# Nanobody designs against PurS

The target is the bacterial phosphoribosylformylglycinamidine synthase subunit PurS.

Target sequence: MFEVKITINLKPTVNNPEGLTIKSSLESLGFSNLNSVRVGKNIIVKIDSDDKNEVILQVEEMCSKLLANPIIEQYEFDINQI

Starting nanobody, numbered sequentially along the chain: QVQLQESGGGSVQPGGSLTLSCAASGYDDDILQEGWFRQAPGKENEGVAAIRIVSGRTTYADSVKGRFTISRDNAKDTVYLRMNSLKPEDTAIYYCASSRRVRFRGGNYDYWGQGTQVTVSS

All structures and outcomes here come from computing and comparing predicted interfaces, not from measurement.

## Design 1

Q: Phe104, in the binder's CDR3, rests against Gln74 and Glu76 on a target strand. What does Phe104 to Arg do?

A: It causes a large predicted loss, with no reliable placement on the target. A long, positive side chain may fit poorly here, despite the acidic Glu76 nearby. The starting design remains the running best.

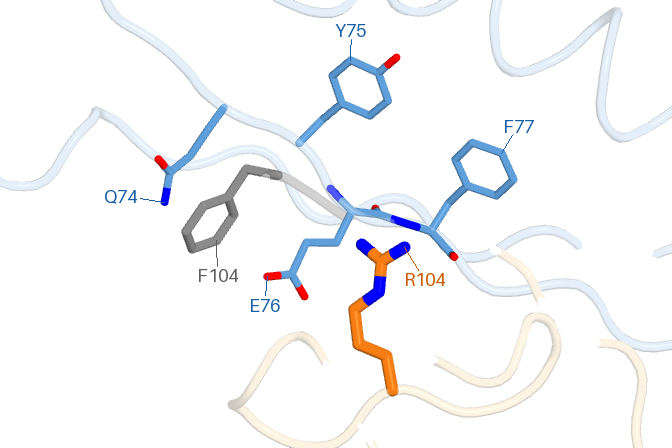
Phe104 to Arg, laid onto the earlier pose, with the old side chain gray, the new one orange and target residues Gln74 to Phe77 blue. These views use one predicted model apiece and draw its polar contacts as dashes; the text counts only contacts that most of the models share.

## Design 2

Q: The binder's Arg101, in CDR3, forms a salt bridge with target Glu76 and lies against Phe77. How does Arg101 to Ile fare?

A: The result is a predicted loss, so it is dropped. Ile touches target Phe77 and Asp78, but the shorter, branched side chain appears unable to reach Glu76.

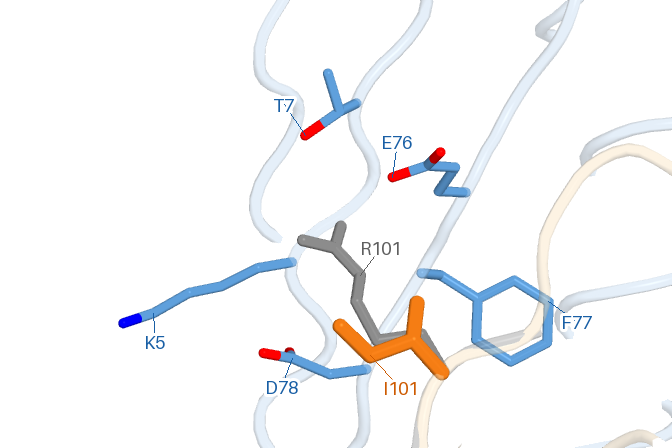
Arg101 to Ile beside target Glu76, Phe77 and Asp78.

## Design 3

Q: In the binder's CDR2, Arg52 forms a salt bridge with Glu60 on a target helix and hydrogen-bonds to Tyr75. CDR3's Gly106 and Gly107 make no lasting contact. What follows from Arg52 to Thr, Gly106 to Asn and Gly107 to Pro?

A: A large predicted loss rules them out, and the binding position becomes uncertain. Thr cannot supply the salt bridge, and replacing the glycines may constrain the loop, but these effects cannot be separated.

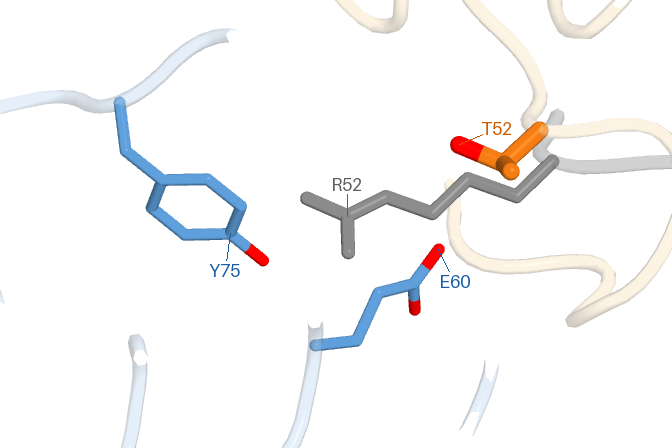
Arg52 to Thr near target Glu60 and Tyr75.

## Design 4

Q: The binder's Gln33, in CDR1, has no consistent contact, while Arg52 holds target Glu60 and Tyr75, and Phe104 meets Gln74 and Glu76. What about Gln33 to Ile, Arg52 to Asn and Phe104 to Tyr?

A: The set is discarded after a large predicted loss, with no dependable complex. Losing Arg52's reach and charge may contribute, though no replacement is tested alone.

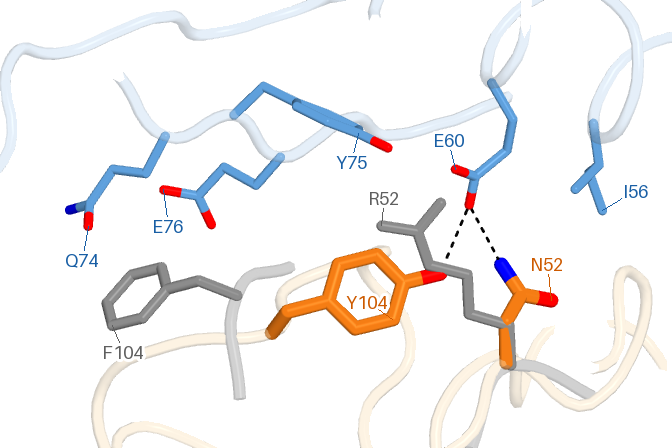
Arg52 to Asn and Phe104 to Tyr, with target Glu60, Gln74, Tyr75 and Glu76.

## Design 5

Q: The binder's Leu32 (CDR1) grazes target Ile56, Phe77 and Ile79. Ser55 (CDR2) hydrogen-bonds to Glu60, and Arg103 (CDR3) forms a salt bridge with Glu76. How do Leu32 to Ile, Ser55 to Leu and Arg103 to Phe compare with the running best?

A: They bring a large predicted loss and are not kept. No trustworthy pose emerges. Nonpolar side chains now replace partners of the target's glutamates, which may be part of the cause.

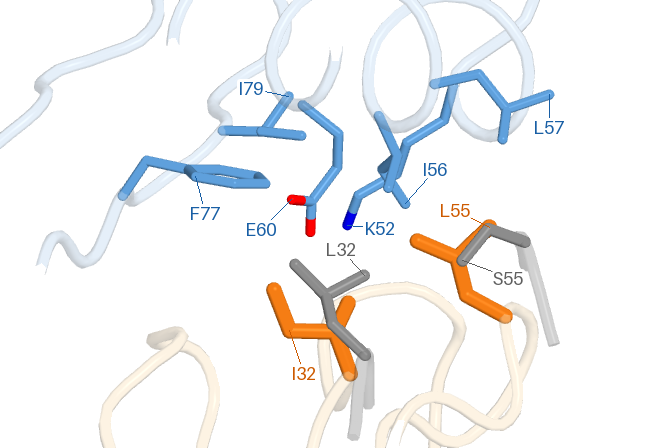
Ser55 to Leu and Leu32 to Ile among target Ile56, Glu60, Phe77 and Ile79.

## Design 6

Q: The binder's Val54, in CDR2, nestles against Asn53, Ile56 and Leu57 of the target helix. Arg101 and Arg103 both pair with target Glu76. What comes of Val54 to Ile, Arg101 to Leu and Arg103 to Tyr?

A: The predicted loss is large, and the running best stands. The binder has no clear placement. Ile might crowd the helix, or Leu might serve Glu76 poorly, but the cause is unresolved.

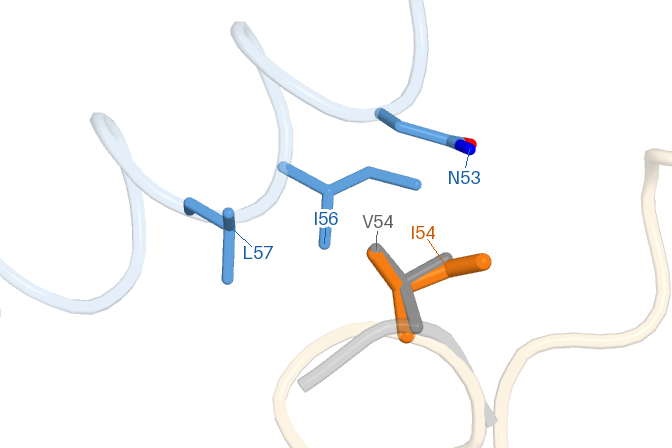
Val54 to Ile beside target Asn53, Ile56 and Leu57.

## Design 7

Q: The binder's Asp29, in CDR1, meets target Lys52 through a salt bridge and a backbone hydrogen bond. Arg52 pairs with target Glu60, and Arg103 with Glu76. What is the effect of Asp29 to Glu, Arg52 to Glu and Arg103 to Glu?

A: This design is set aside with a large predicted loss and no credible pose. In the earlier arrangement, the charge reversals would put acid against acid, so repulsion is a plausible cause.

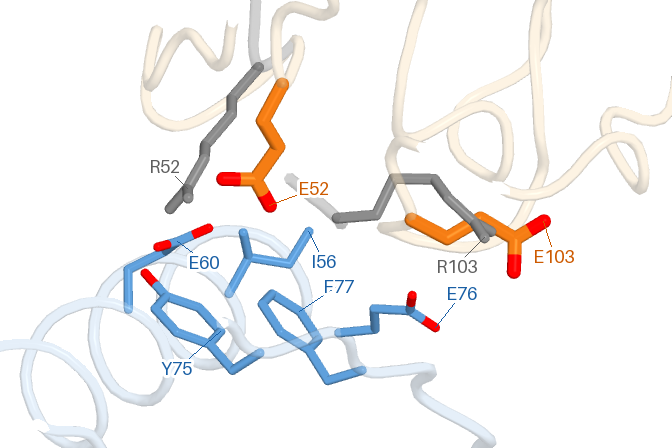
Arg52 to Glu and Arg103 to Glu near target Glu60 and Glu76.

## Design 8

Q: The binder's Val54 sits against target Asn53, Ile56 and Leu57. What does Val54 to Thr change?

A: It produces a large predicted loss, so Val stays. The complex is no longer reliably modelled. Thr has nearly Val's shape but trades a methyl for a hydroxyl, suggesting that this largely hydrophobic patch needs a nonpolar partner.

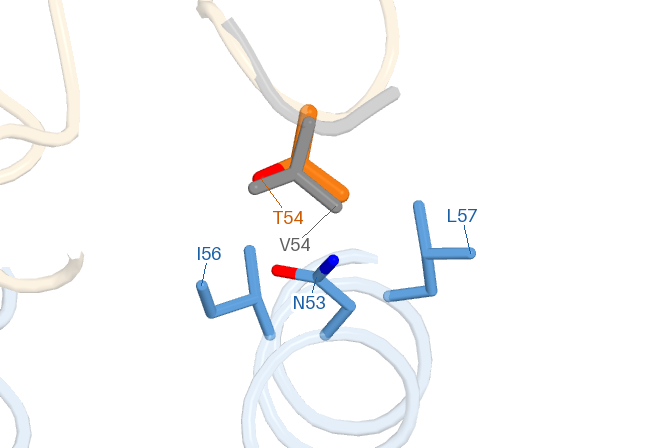
Val54 to Thr with target Asn53, Ile56 and Leu57.

## Design 9

Q: The binder's Ser55 bonds to target Glu60, Arg101 engages Glu76 and Phe77, and Phe104 touches Gln74 and Glu76. How do Ser55 to Ile, Arg101 to Glu and Phe104 to Leu fare?

A: With a large predicted loss and an uncertain pose, none is retained. Ile lacks Ser's hydroxyl, and Glu101 could repel the acidic target strand, though their separate roles are unknown.

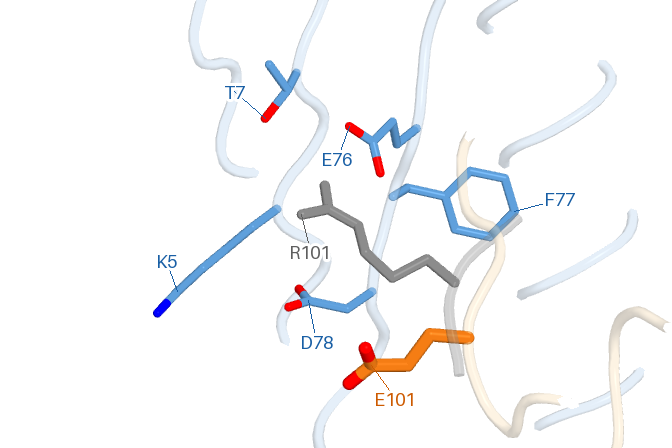
Arg101 to Glu beside target Glu76, Phe77 and Asp78.

## Design 10

Q: The binder's Phe104 leans on target Gln74 and Glu76. What happens with Phe104 to Asp?

A: A predicted gain makes this the running best. Asp104 contacts target Gln74 and Tyr75, forming a backbone-to-backbone hydrogen bond with Tyr75 and also bonding to that residue's backbone through its side chain. A short polar residue seems to let CDR3 pair more fully with the target strand.

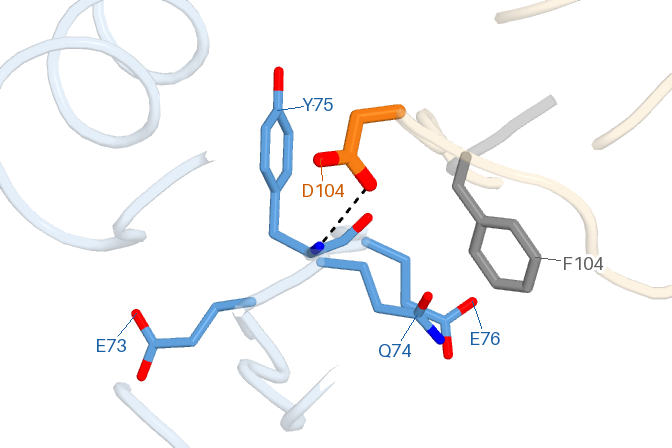
Phe104 to Asp along target Glu73 to Glu76.

## Design 11

Q: In the running best, the binder's Asp29 has a backbone hydrogen bond to target Lys52, and Ser55 bonds to Glu60. Arg101 lies across Glu76, Phe77 and Asp78, forming salt bridges with the acids. What do Asp29 to Phe, Ser55 to Asn and Arg101 to Gly do?

A: They give a large predicted loss and are dropped. Phe29 only brushes target Lys52, Asn55 moves to Leu57, and Gly101 hardly meets the strand. The binder's Arg103 switches its salt bridge from Glu76 to Asp78, while Asp104 trades its Tyr75 bonds for one to Glu76. CDR3 appears to slip along the strand.

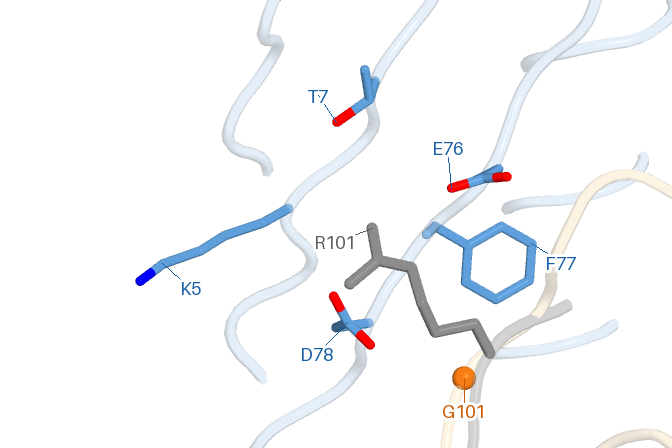
Arg101 to Gly near target Glu76, Phe77 and Asp78.

## Design 12

Q: The binder's Arg52 rests on target Glu60, pairs with its charge and hydrogen-bonds to Tyr75. How does Arg52 to Phe compare?

A: It shows a predicted loss, and Arg is kept. Phe makes only glancing contact with either residue. The binder's Arg57 picks up a bond to Tyr75 and Val102 touches Glu60, but these apparently cannot make up for Arg52's polar interactions.

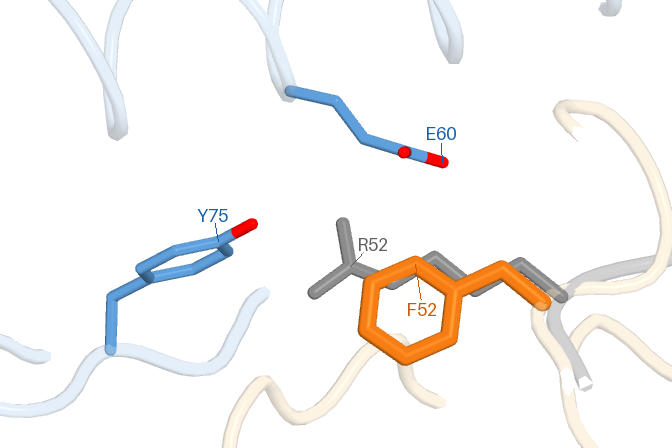
Arg52 to Phe with target Glu60 and Tyr75.

## Design 13

Q: The binder's Arg52 links target Glu60 and Tyr75, and Asp104 bonds to Tyr75's backbone. Arg105, in CDR3, touches Gln74 and sits near the like-charged target Lys11. What results from Arg52 to Asn, Asp104 to Phe and Arg105 to Asn?

A: The running best stays, as the predicted loss is large. Asn52 makes only a hydrogen bond to Glu60, Phe104 returns to Gln74 and Glu76, and Asn105 has no stable contact. Asp29 also loses its bond to target Lys52. Giving up the Tyr75 bonds probably contributes.

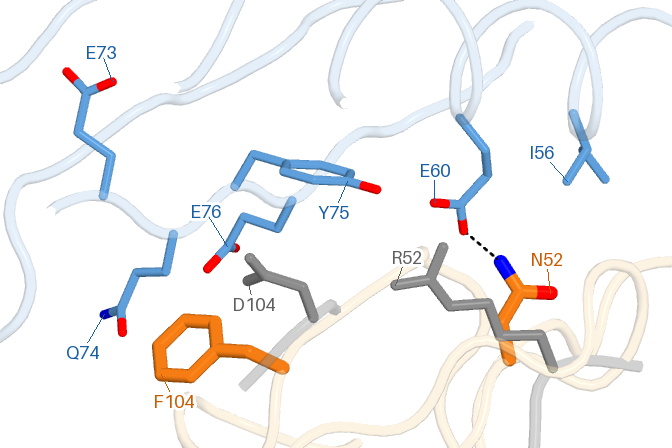
Asp104 to Phe and Arg52 to Asn, with target Glu60, Gln74, Tyr75 and Glu76.

## Design 14

Q: The binder's Ser55 hydrogen-bonds to target Glu60. What does Ser55 to His do?

A: A large predicted loss follows, so Ser remains. His settles against target Leu57 instead, while the binder's Val54 loses Leu57 and Arg52 loses its Tyr75 bond. Despite a new salt bridge from binder Arg57 to Glu60, the bulkier ring seems to disturb CDR2's fit.

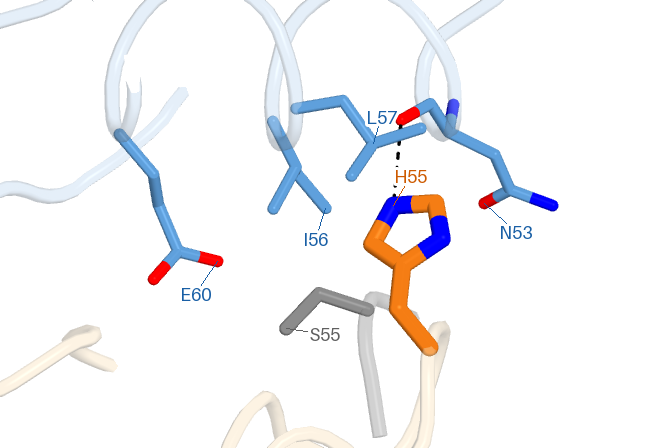
Ser55 to His beside target Leu57 and Glu60.

## Design 15

Q: The binder's Asp104 touches target Gln74 and bonds to Tyr75's backbone through both its own backbone and its side chain. What about Asp104 to Gly?

A: It is rejected with a large predicted loss and no dependable placement. Gly removes the bonding side chain and adds flexibility, either of which could undermine pairing with the strand.

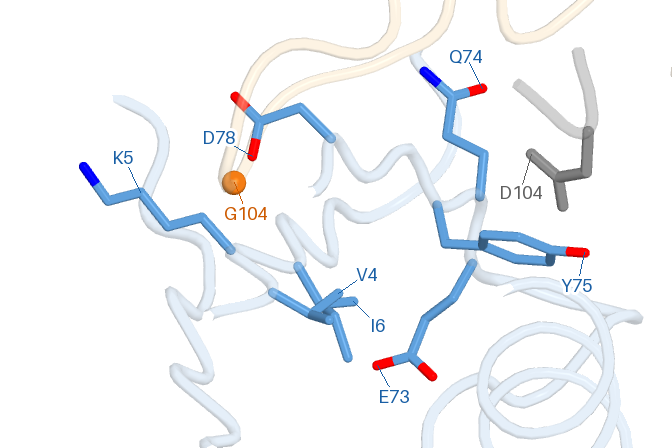
Asp104 to Gly, laid onto the earlier pose, near target Glu73, Gln74 and Tyr75.

## Design 16

Q: The binder's Asp30, in CDR1, forms a salt bridge with target Lys52. How does Asp30 to Glu fare?

A: The prediction is essentially unchanged, and the running best keeps Asp. Glu30 only skims Lys52, and the binder's Arg101 no longer lies against Glu76. This suggests that the Lys52 salt bridge contributes little.

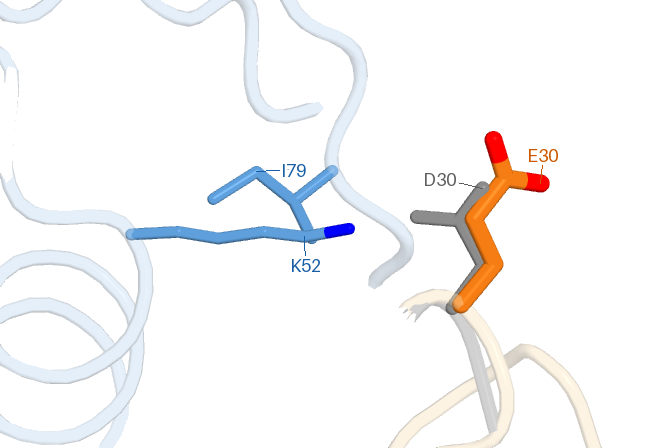
Asp30 to Glu near target Lys52 and Ile79.

## Design 17

Q: The binder's Arg101 spans target Glu76, Phe77 and Asp78, with salt bridges to the acids. Arg103 also pairs with Glu76, and Asp104 bonds to Tyr75's backbone. What comes of Arg101 to Met, Arg103 to Tyr and Asp104 to Asn?

A: Together they yield a predicted gain and become the running best. Met101 still covers Glu76, Phe77 and Asp78, Tyr103 rests on Glu76, and Asn104 preserves the Tyr75 bonds. The salt bridges are gone, so close packing and a neutral residue at 104 may compensate, but no single replacement can be credited.

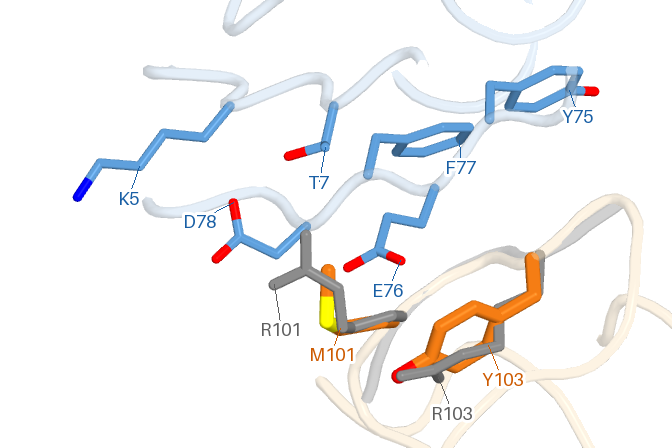
Arg101 to Met and Arg103 to Tyr along target Tyr75 to Asp78.

## The best design overall

Design 17 is a predicted gain over the start, with a confidently modelled interface. It carries Met101, Tyr103 and Asn104.

Its sequence: QVQLQESGGGSVQPGGSLTLSCAASGYDDDILQEGWFRQAPGKENEGVAAIRIVSGRTTYADSVKGRFTISRDNAKDTVYLRMNSLKPEDTAIYYCASSRMVYNRGGNYDYWGQGTQVTVSS

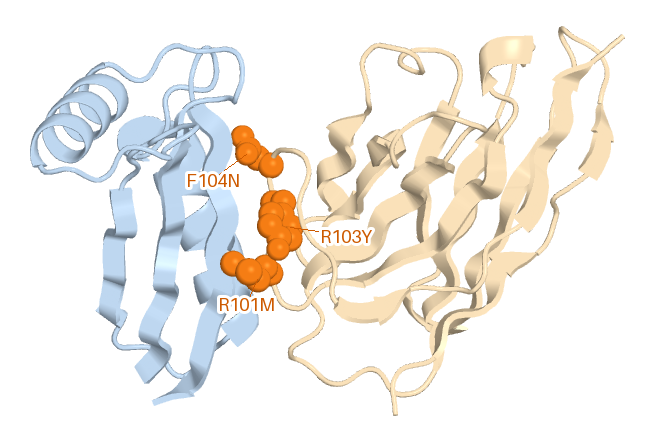
The whole final complex, with the target pale blue, the binder pale orange and the side chains that differ from the start as orange spheres.

## What this target wants from a binder

Along the target strand from Gln74 to Asp78, the predictions favor backbone pairing with CDR3, joining binder Val102 to target Phe77 and binder position 104 to target Tyr75. Position 104 does best with a short, polar Asp or Asn that can also bond to Tyr75's backbone. Phe is less favored, and Arg and Gly bring large predicted losses.

Binder position 101 appears to need a long, flexible side chain that reaches target Glu76, such as Arg or Met rather than Ile. Arg or Tyr at 103 can also cover Glu76. Salt bridges are dispensable here, at least when Met101, Tyr103 and Asn104 come together.

On the target helix, the predictions favor keeping CDR2 as it is: Arg52 to link Glu60 and Tyr75, nonpolar Val54 against Ile56 and Leu57, and small Ser55 to bond with Glu60. CDR1's Asp30, beside target Lys52, tolerates Glu.

The predictions argue against a polar residue at binder position 54, bulk at 55 and removing Arg52. Glu at 52, 101 or 103, facing the target's acids, also looks unfavorable, though it is tested only alongside other replacements.